Scientist: The target is a PARP catalytic domain-containing protein from Vitrella brassicaformis.

Target sequence: MGLYCNARGCQNTGWCKQTRQHFCNICKSRNSDHRRIDCPNWRTGQGMGTLYHQTDGPSGAAIQASREMFPGTGGRLGGAIYFAPDIPTTDRLAHRKGYVVTARVFLGRQKVISSQQATQHTFESLRREGYDSVFVQDRNEYAVFHKDHVKVMSVAKR

Starting nanobody, numbered sequentially: QVQLQESGGGLVQAGGSLRLSCAKSGRNFQINVMGWFRQAPGKEREFVAAIRLSDGKPNYADSVKGRFTILRDKGMNTAYLQMNSLEPEDTAVYYCAAISRNRGSQSYPFFWGQGTQVTVSS

Colleague: All structures and effects here are computed, not measured, with each effect coming from a comparison of predicted interfaces.

Scientist: What does p.Ala50Ile + p.Arg101Phe + p.Gly104Ser do to the nanobody?

Colleague: The calculation strongly disfavors it, and no reliable pose emerges. Originally, CDR2's Ala50 rests against the target's Ala65, while CDR3's Arg101 forms a salt bridge with target Glu68. Phenylalanine cannot supply that charge, and isoleucine may crowd a close fit.

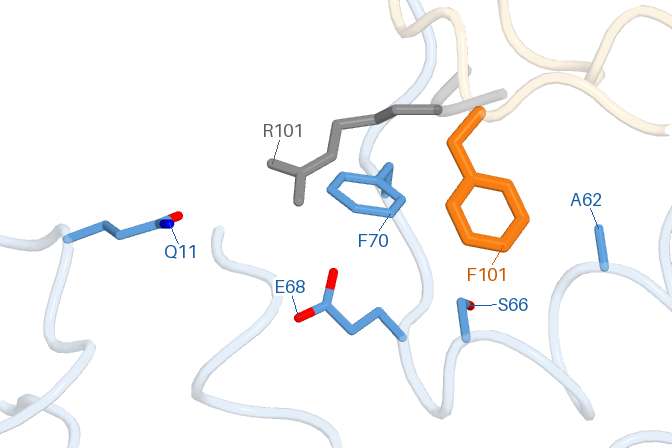
The p.Arg101Phe site near target Glu68 and Phe70, with the old side chain gray, the new orange and target residues blue. In every panel, a dashed line is a polar contact in that particular model; the description keeps to bonds found in a majority of the models.

Scientist: And p.Arg103Tyr + p.Gln106Gly, both in CDR3?

Colleague: Predicted binding is much weaker, with no dependable placement. Arg103 only grazes target Pro71 and Gly72, and Gln106 target Ser59 and Arg96, so the old contacts don't explain it.

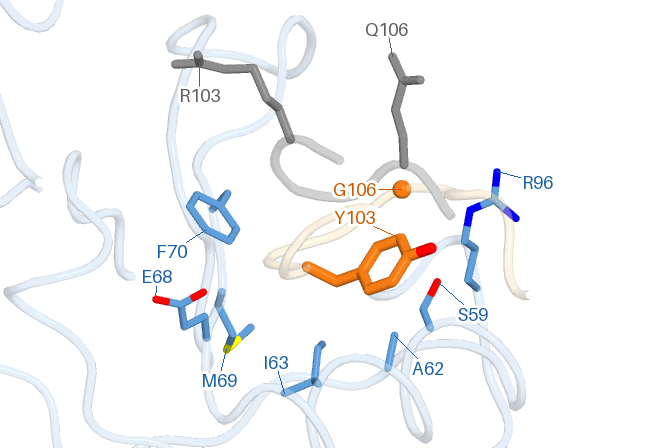
Mutations p.Arg103Tyr + p.Gln106Gly, overlaid on the earlier pose near target Phe70 and Arg96.

Scientist: What about p.Arg52Lys + p.Ser54Arg + p.Gln106Gly?

Colleague: Expected affinity is essentially unchanged, so we keep the starting sequence. In CDR2, lysine preserves position 52's salt bridge to target Glu68, and position 54 makes no lasting contact either way. Binder Ser105 loses its backbone hydrogen bond to target Arg96, at little apparent cost.

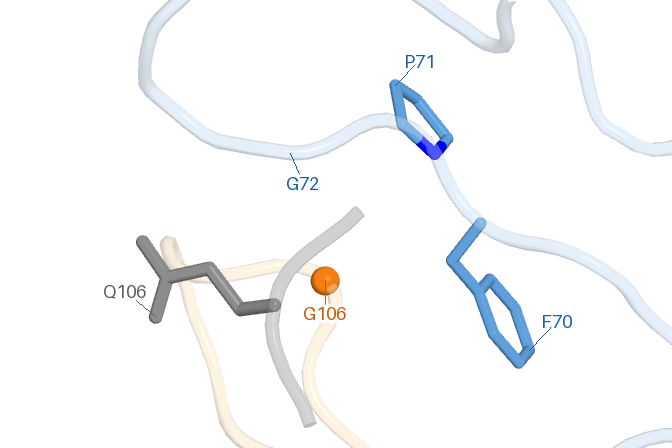
Mutation p.Gln106Gly beside target Phe70, Pro71 and Gly72.

Scientist: Suppose the round is p.Arg101Leu + p.Gln106Gly.

Colleague: That is predicted to strengthen binding, and becomes the working design. Leu101 gives up the Glu68 salt bridge but nestles against the target's Ser66 and Phe70. Binder Arg103 and Gly104 gain hydrogen bonds to the target backbone at Phe70 and Thr73, respectively. Perhaps a moderate hydrophobic side chain fits here while glycine lets the loop settle.

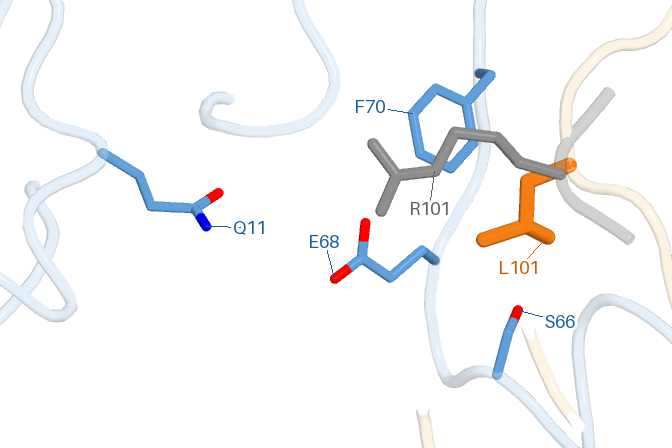
Mutation p.Arg101Leu among target Ser66, Glu68 and Phe70.

Scientist: Building on that, p.Ser54Arg + p.Ile99Leu + p.Arg103Tyr?

Colleague: It is expected to reduce affinity. CDR3's Leu99 meets target Ala62 as isoleucine does, and Arg54 brushes target Tyr4. Tyr103 lies against Phe70, but the pose moves and both newly gained hydrogen bonds disappear, which may account for the decline.

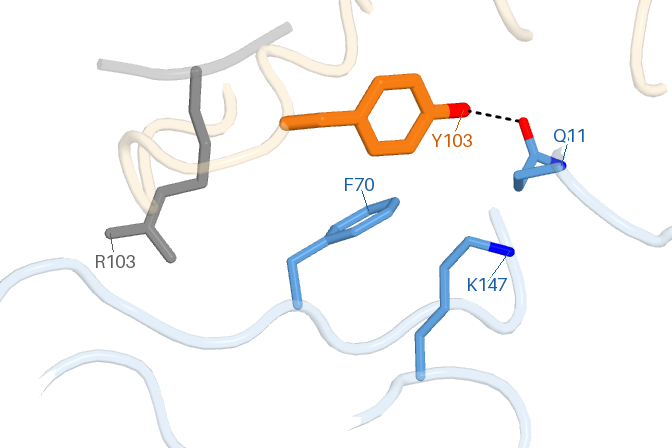
Mutation p.Arg103Tyr near target Phe70 and Lys147.

Scientist: How does p.Arg52Lys + p.Asp55Ser + p.Arg103Tyr compare?

Colleague: The calculation favors it, and all three carry forward. Lys52 keeps the salt bridge and also presses against target Glu68, while Ser55 in CDR2 skims target Arg8. Tyr103 trades arginine's hydrogen bond for packing against target Phe70 and Lys147, and binder Tyr108 moves its hydrogen bond from Phe70's backbone to Glu68's. Given the earlier rounds, tyrosine's value seems to depend on its company.

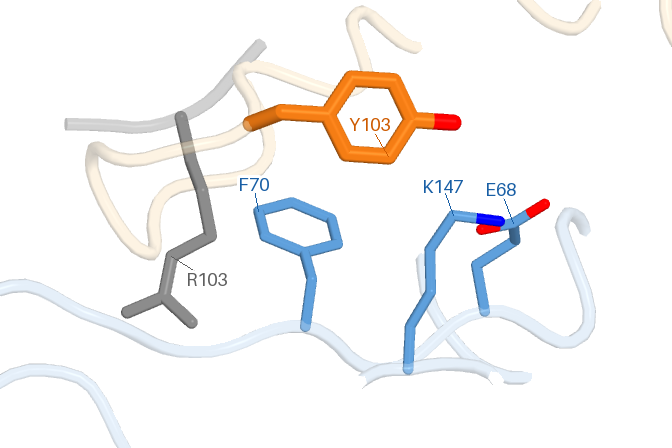
Mutation p.Arg103Tyr with target Glu68, Phe70 and Lys147.

Scientist: Now the CDR3 aromatics: p.Tyr103Phe + p.Tyr108Gln + p.Phe110Trp.

Colleague: This variant is far less likely to bind, by the model, and has no trustworthy pose. Tyr108 normally covers the target's Ala62, Ile63 and Phe70, and Phe110 lies on Ala61 and Ala62. Glutamine probably covers that nonpolar patch poorly, and tryptophan may be too bulky. Removing Tyr103's hydroxyl can't be judged separately.

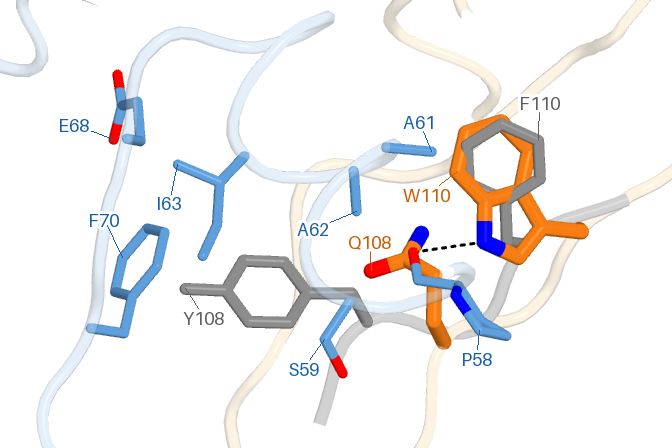
Mutations p.Tyr108Gln + p.Phe110Trp around target Ala61, Ala62, Ile63 and Phe70.

Scientist: Staying in that loop, p.Asn102Gly + p.Tyr103Ser + p.Gly104His?

Colleague: Affinity is expected to fall sharply. Gly102 loses asparagine's light touch on target Phe70, and Ser103 reaches neither Phe70 nor Lys147. His104 only brushes the target's loop, plausibly too little to replace the lost ring.

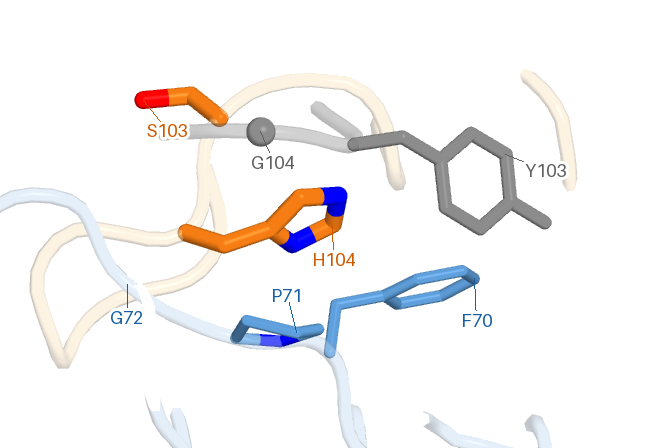
Mutations p.Tyr103Ser + p.Gly104His near target Phe70, Pro71 and Gly72.

Scientist: What happens with p.Asn59Tyr + p.Tyr103Gln + p.Gly104Leu?

Colleague: It is predicted to weaken binding greatly, leaving the placement uncertain. CDR2's Asn59 hydrogen-bonds to the backbone of target Ala65 and leans on Arg67, an arrangement a long tyrosine may not reproduce. Position 103 also loses its ring, so the cause may be shared.

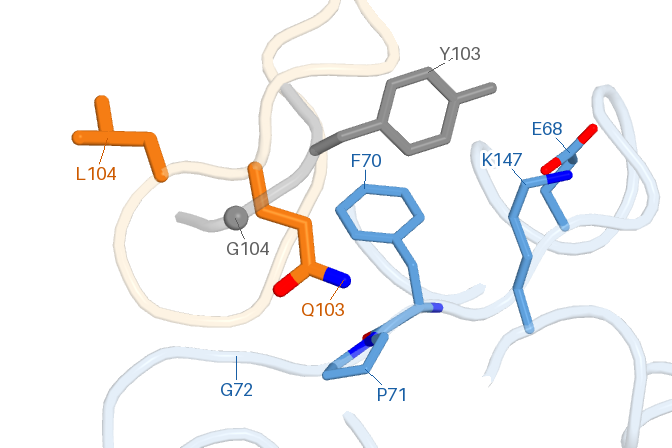
Mutations p.Tyr103Gln + p.Gly104Leu, overlaid on the earlier pose near target Phe70 and Lys147.

Scientist: And p.Gly104Leu + p.Ser105Leu?

Colleague: Predicted binding is weaker. Both original residues sit lightly by target Thr73, and neither leucine finds real packing. Binder Tyr103 leaves target Lys147 for Pro71 and Gly72, and Leu101 loses target Ser66. The added bulk seems to rearrange CDR3.

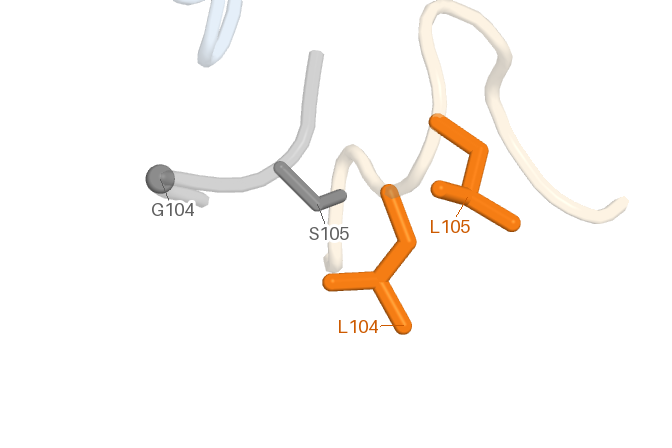
Mutations p.Gly104Leu + p.Ser105Leu, with no target residue close enough to draw.

Scientist: Then p.Ser54Asp + p.Ile99Asp + p.Gly104Ser?

Colleague: The calculation disfavors it heavily and settles on no convincing pose. Ser54 has no stable contact and Gly104 hardly any, but Ile99 sits on target Ala62. Burying a carboxylate against that methyl group would be costly, making Asp99 my main suspect.

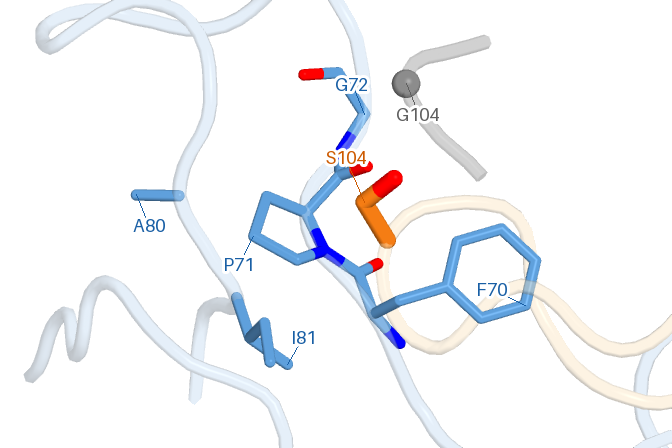
Mutation p.Gly104Ser, overlaid on the earlier pose near target Phe70, Pro71 and Gly72.

Scientist: How about p.Ser54Asp + p.Leu101Asn + p.Gly106Met?

Colleague: Predicted binding is far weaker, and the complex is poorly defined. Polar asparagine may be a poor substitute for leucine against target Ser66, Glu68 and Phe70. Methionine adds bulk where Gly106 passes close to target Phe70, Pro71 and Gly72. Asp54's part is unclear.

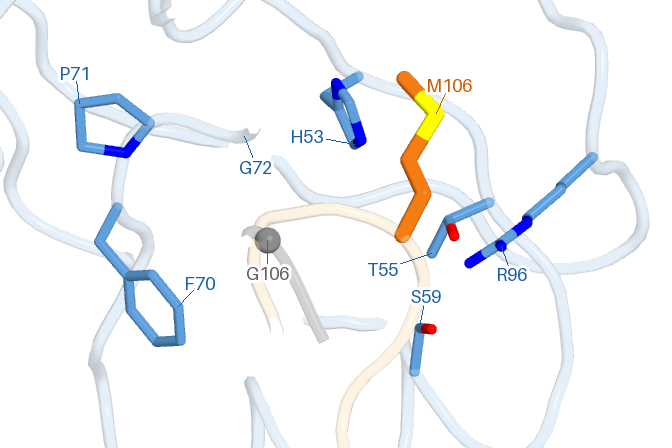
Mutation p.Gly106Met, overlaid on the earlier pose near target Phe70, Pro71 and Gly72.

Scientist: What comes of p.Gly106Ser + p.Ser107Asp?

Colleague: It is less likely to bind, by the model. Ser106 makes only glancing contacts, while Asp107 gains a salt bridge to target Arg96. However, binder Tyr103 loses its packing on target Lys147, and Tyr108 its packing on Phe70. The new charge pair apparently doesn't repay those losses.

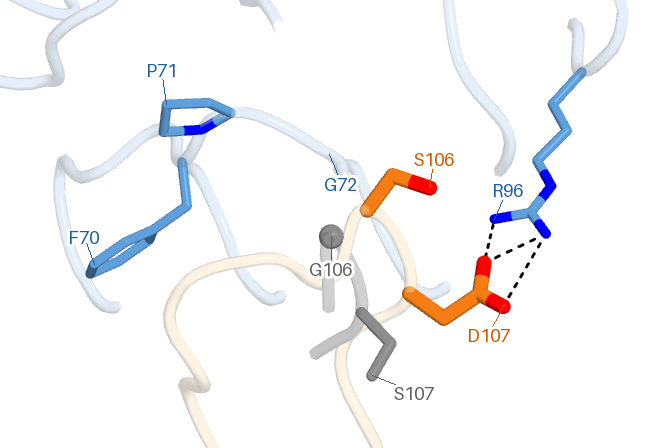
Mutations p.Gly106Ser + p.Ser107Asp near target Phe70 and Arg96.

Scientist: And p.Ser54Arg + p.Ile99Leu + p.Pro109Lys?

Colleague: This set is expected to enhance affinity and becomes the working design. Leu99 still rests on target Ala62, and positions 54 and 109 have no persistent contact before or after. Elsewhere, the binder's framework Glu44 gains a hydrogen bond to target Tyr99, and Tyr103 replaces Leu101 against Glu68. The first two mutations also appeared in a disfavored round, so removing proline may help by relaxing CDR3, though the backgrounds differ.

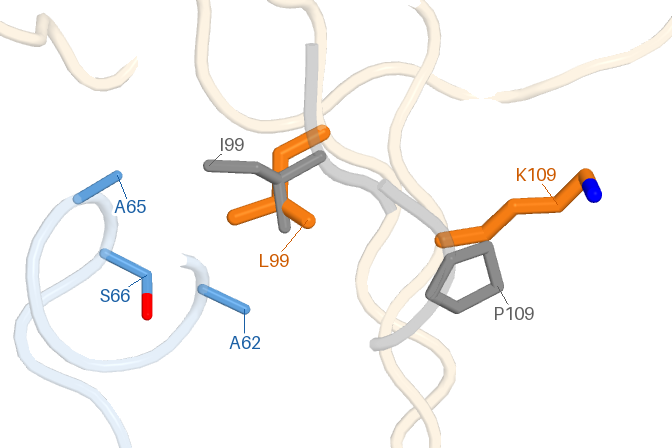
Mutation p.Ile99Leu + p.Pro109Lys near target Ala62, Ala65 and Ser66.

Scientist: What about p.Asn59Thr + p.Tyr103Val + p.Tyr108Trp?

Colleague: It is predicted to weaken binding substantially. Thr59 still touches target Arg67 but loses the hydrogen bond to Ala65, and Val103 loses tyrosine's hold on Glu68, Phe70 and Lys147. Trp108 hydrogen-bonds to target Ser66 but gives up Ile63, Phe70 and Glu68's backbone. Together they seem to loosen the grip on the target's loop.

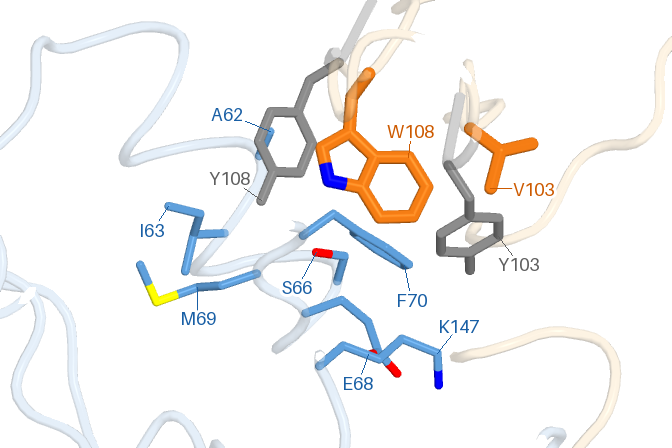
Mutations p.Tyr103Val + p.Tyr108Trp around target Ser66, Glu68, Phe70 and Lys147.

Scientist: Which design comes out best overall?

Colleague: The working design, carrying p.Arg52Lys + p.Ser54Arg + p.Asp55Ser + p.Ile99Leu + p.Leu101's original change from arginine, plus p.Arg103Tyr + p.Gln106Gly + p.Pro109Lys. Its predicted binding is much stronger than the starting nanobody's, and its modelled interface is confident.

Final sequence: QVQLQESGGGLVQAGGSLRLSCAKSGRNFQINVMGWFRQAPGKEREFVAAIKLRSGKPNYADSVKGRFTILRDKGMNTAYLQMNSLEPEDTAVYYCAALSLNYGSGSYKFFWGQGTQVTVSS

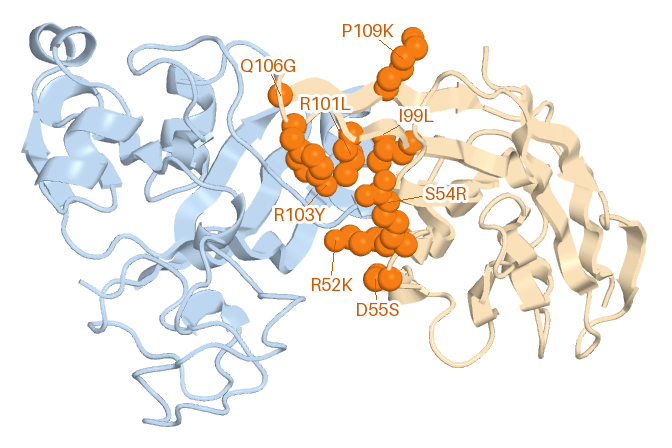
The final complex, with the target pale blue, the binder pale orange and the changed side chains as orange spheres.

Scientist: So what does this target want from a binder?

Colleague: The predictions favor nonpolar cover for the target's helix from Ala61 to Ser66, supplied by binder Val33, Phe37, Phe47, Ala50, Leu99 and Phe110. Around target Phe70, they favor leucine at binder position 101 and tyrosines at 103 and 108. Polar anchors complete the site: a positive residue at binder 52 for target Glu68, Asn59 for the backbone of target Ala65, and Glu44 for target Lys157 and Tyr99.

Since mutations always came in groups, single-position lessons are inferences. The calculations suggest keeping glycine at binder 104 and 106, and avoiding charge at 99, asparagine or phenylalanine at 101, loss of either tyrosine, and new salt bridges that come at the expense of aromatic packing.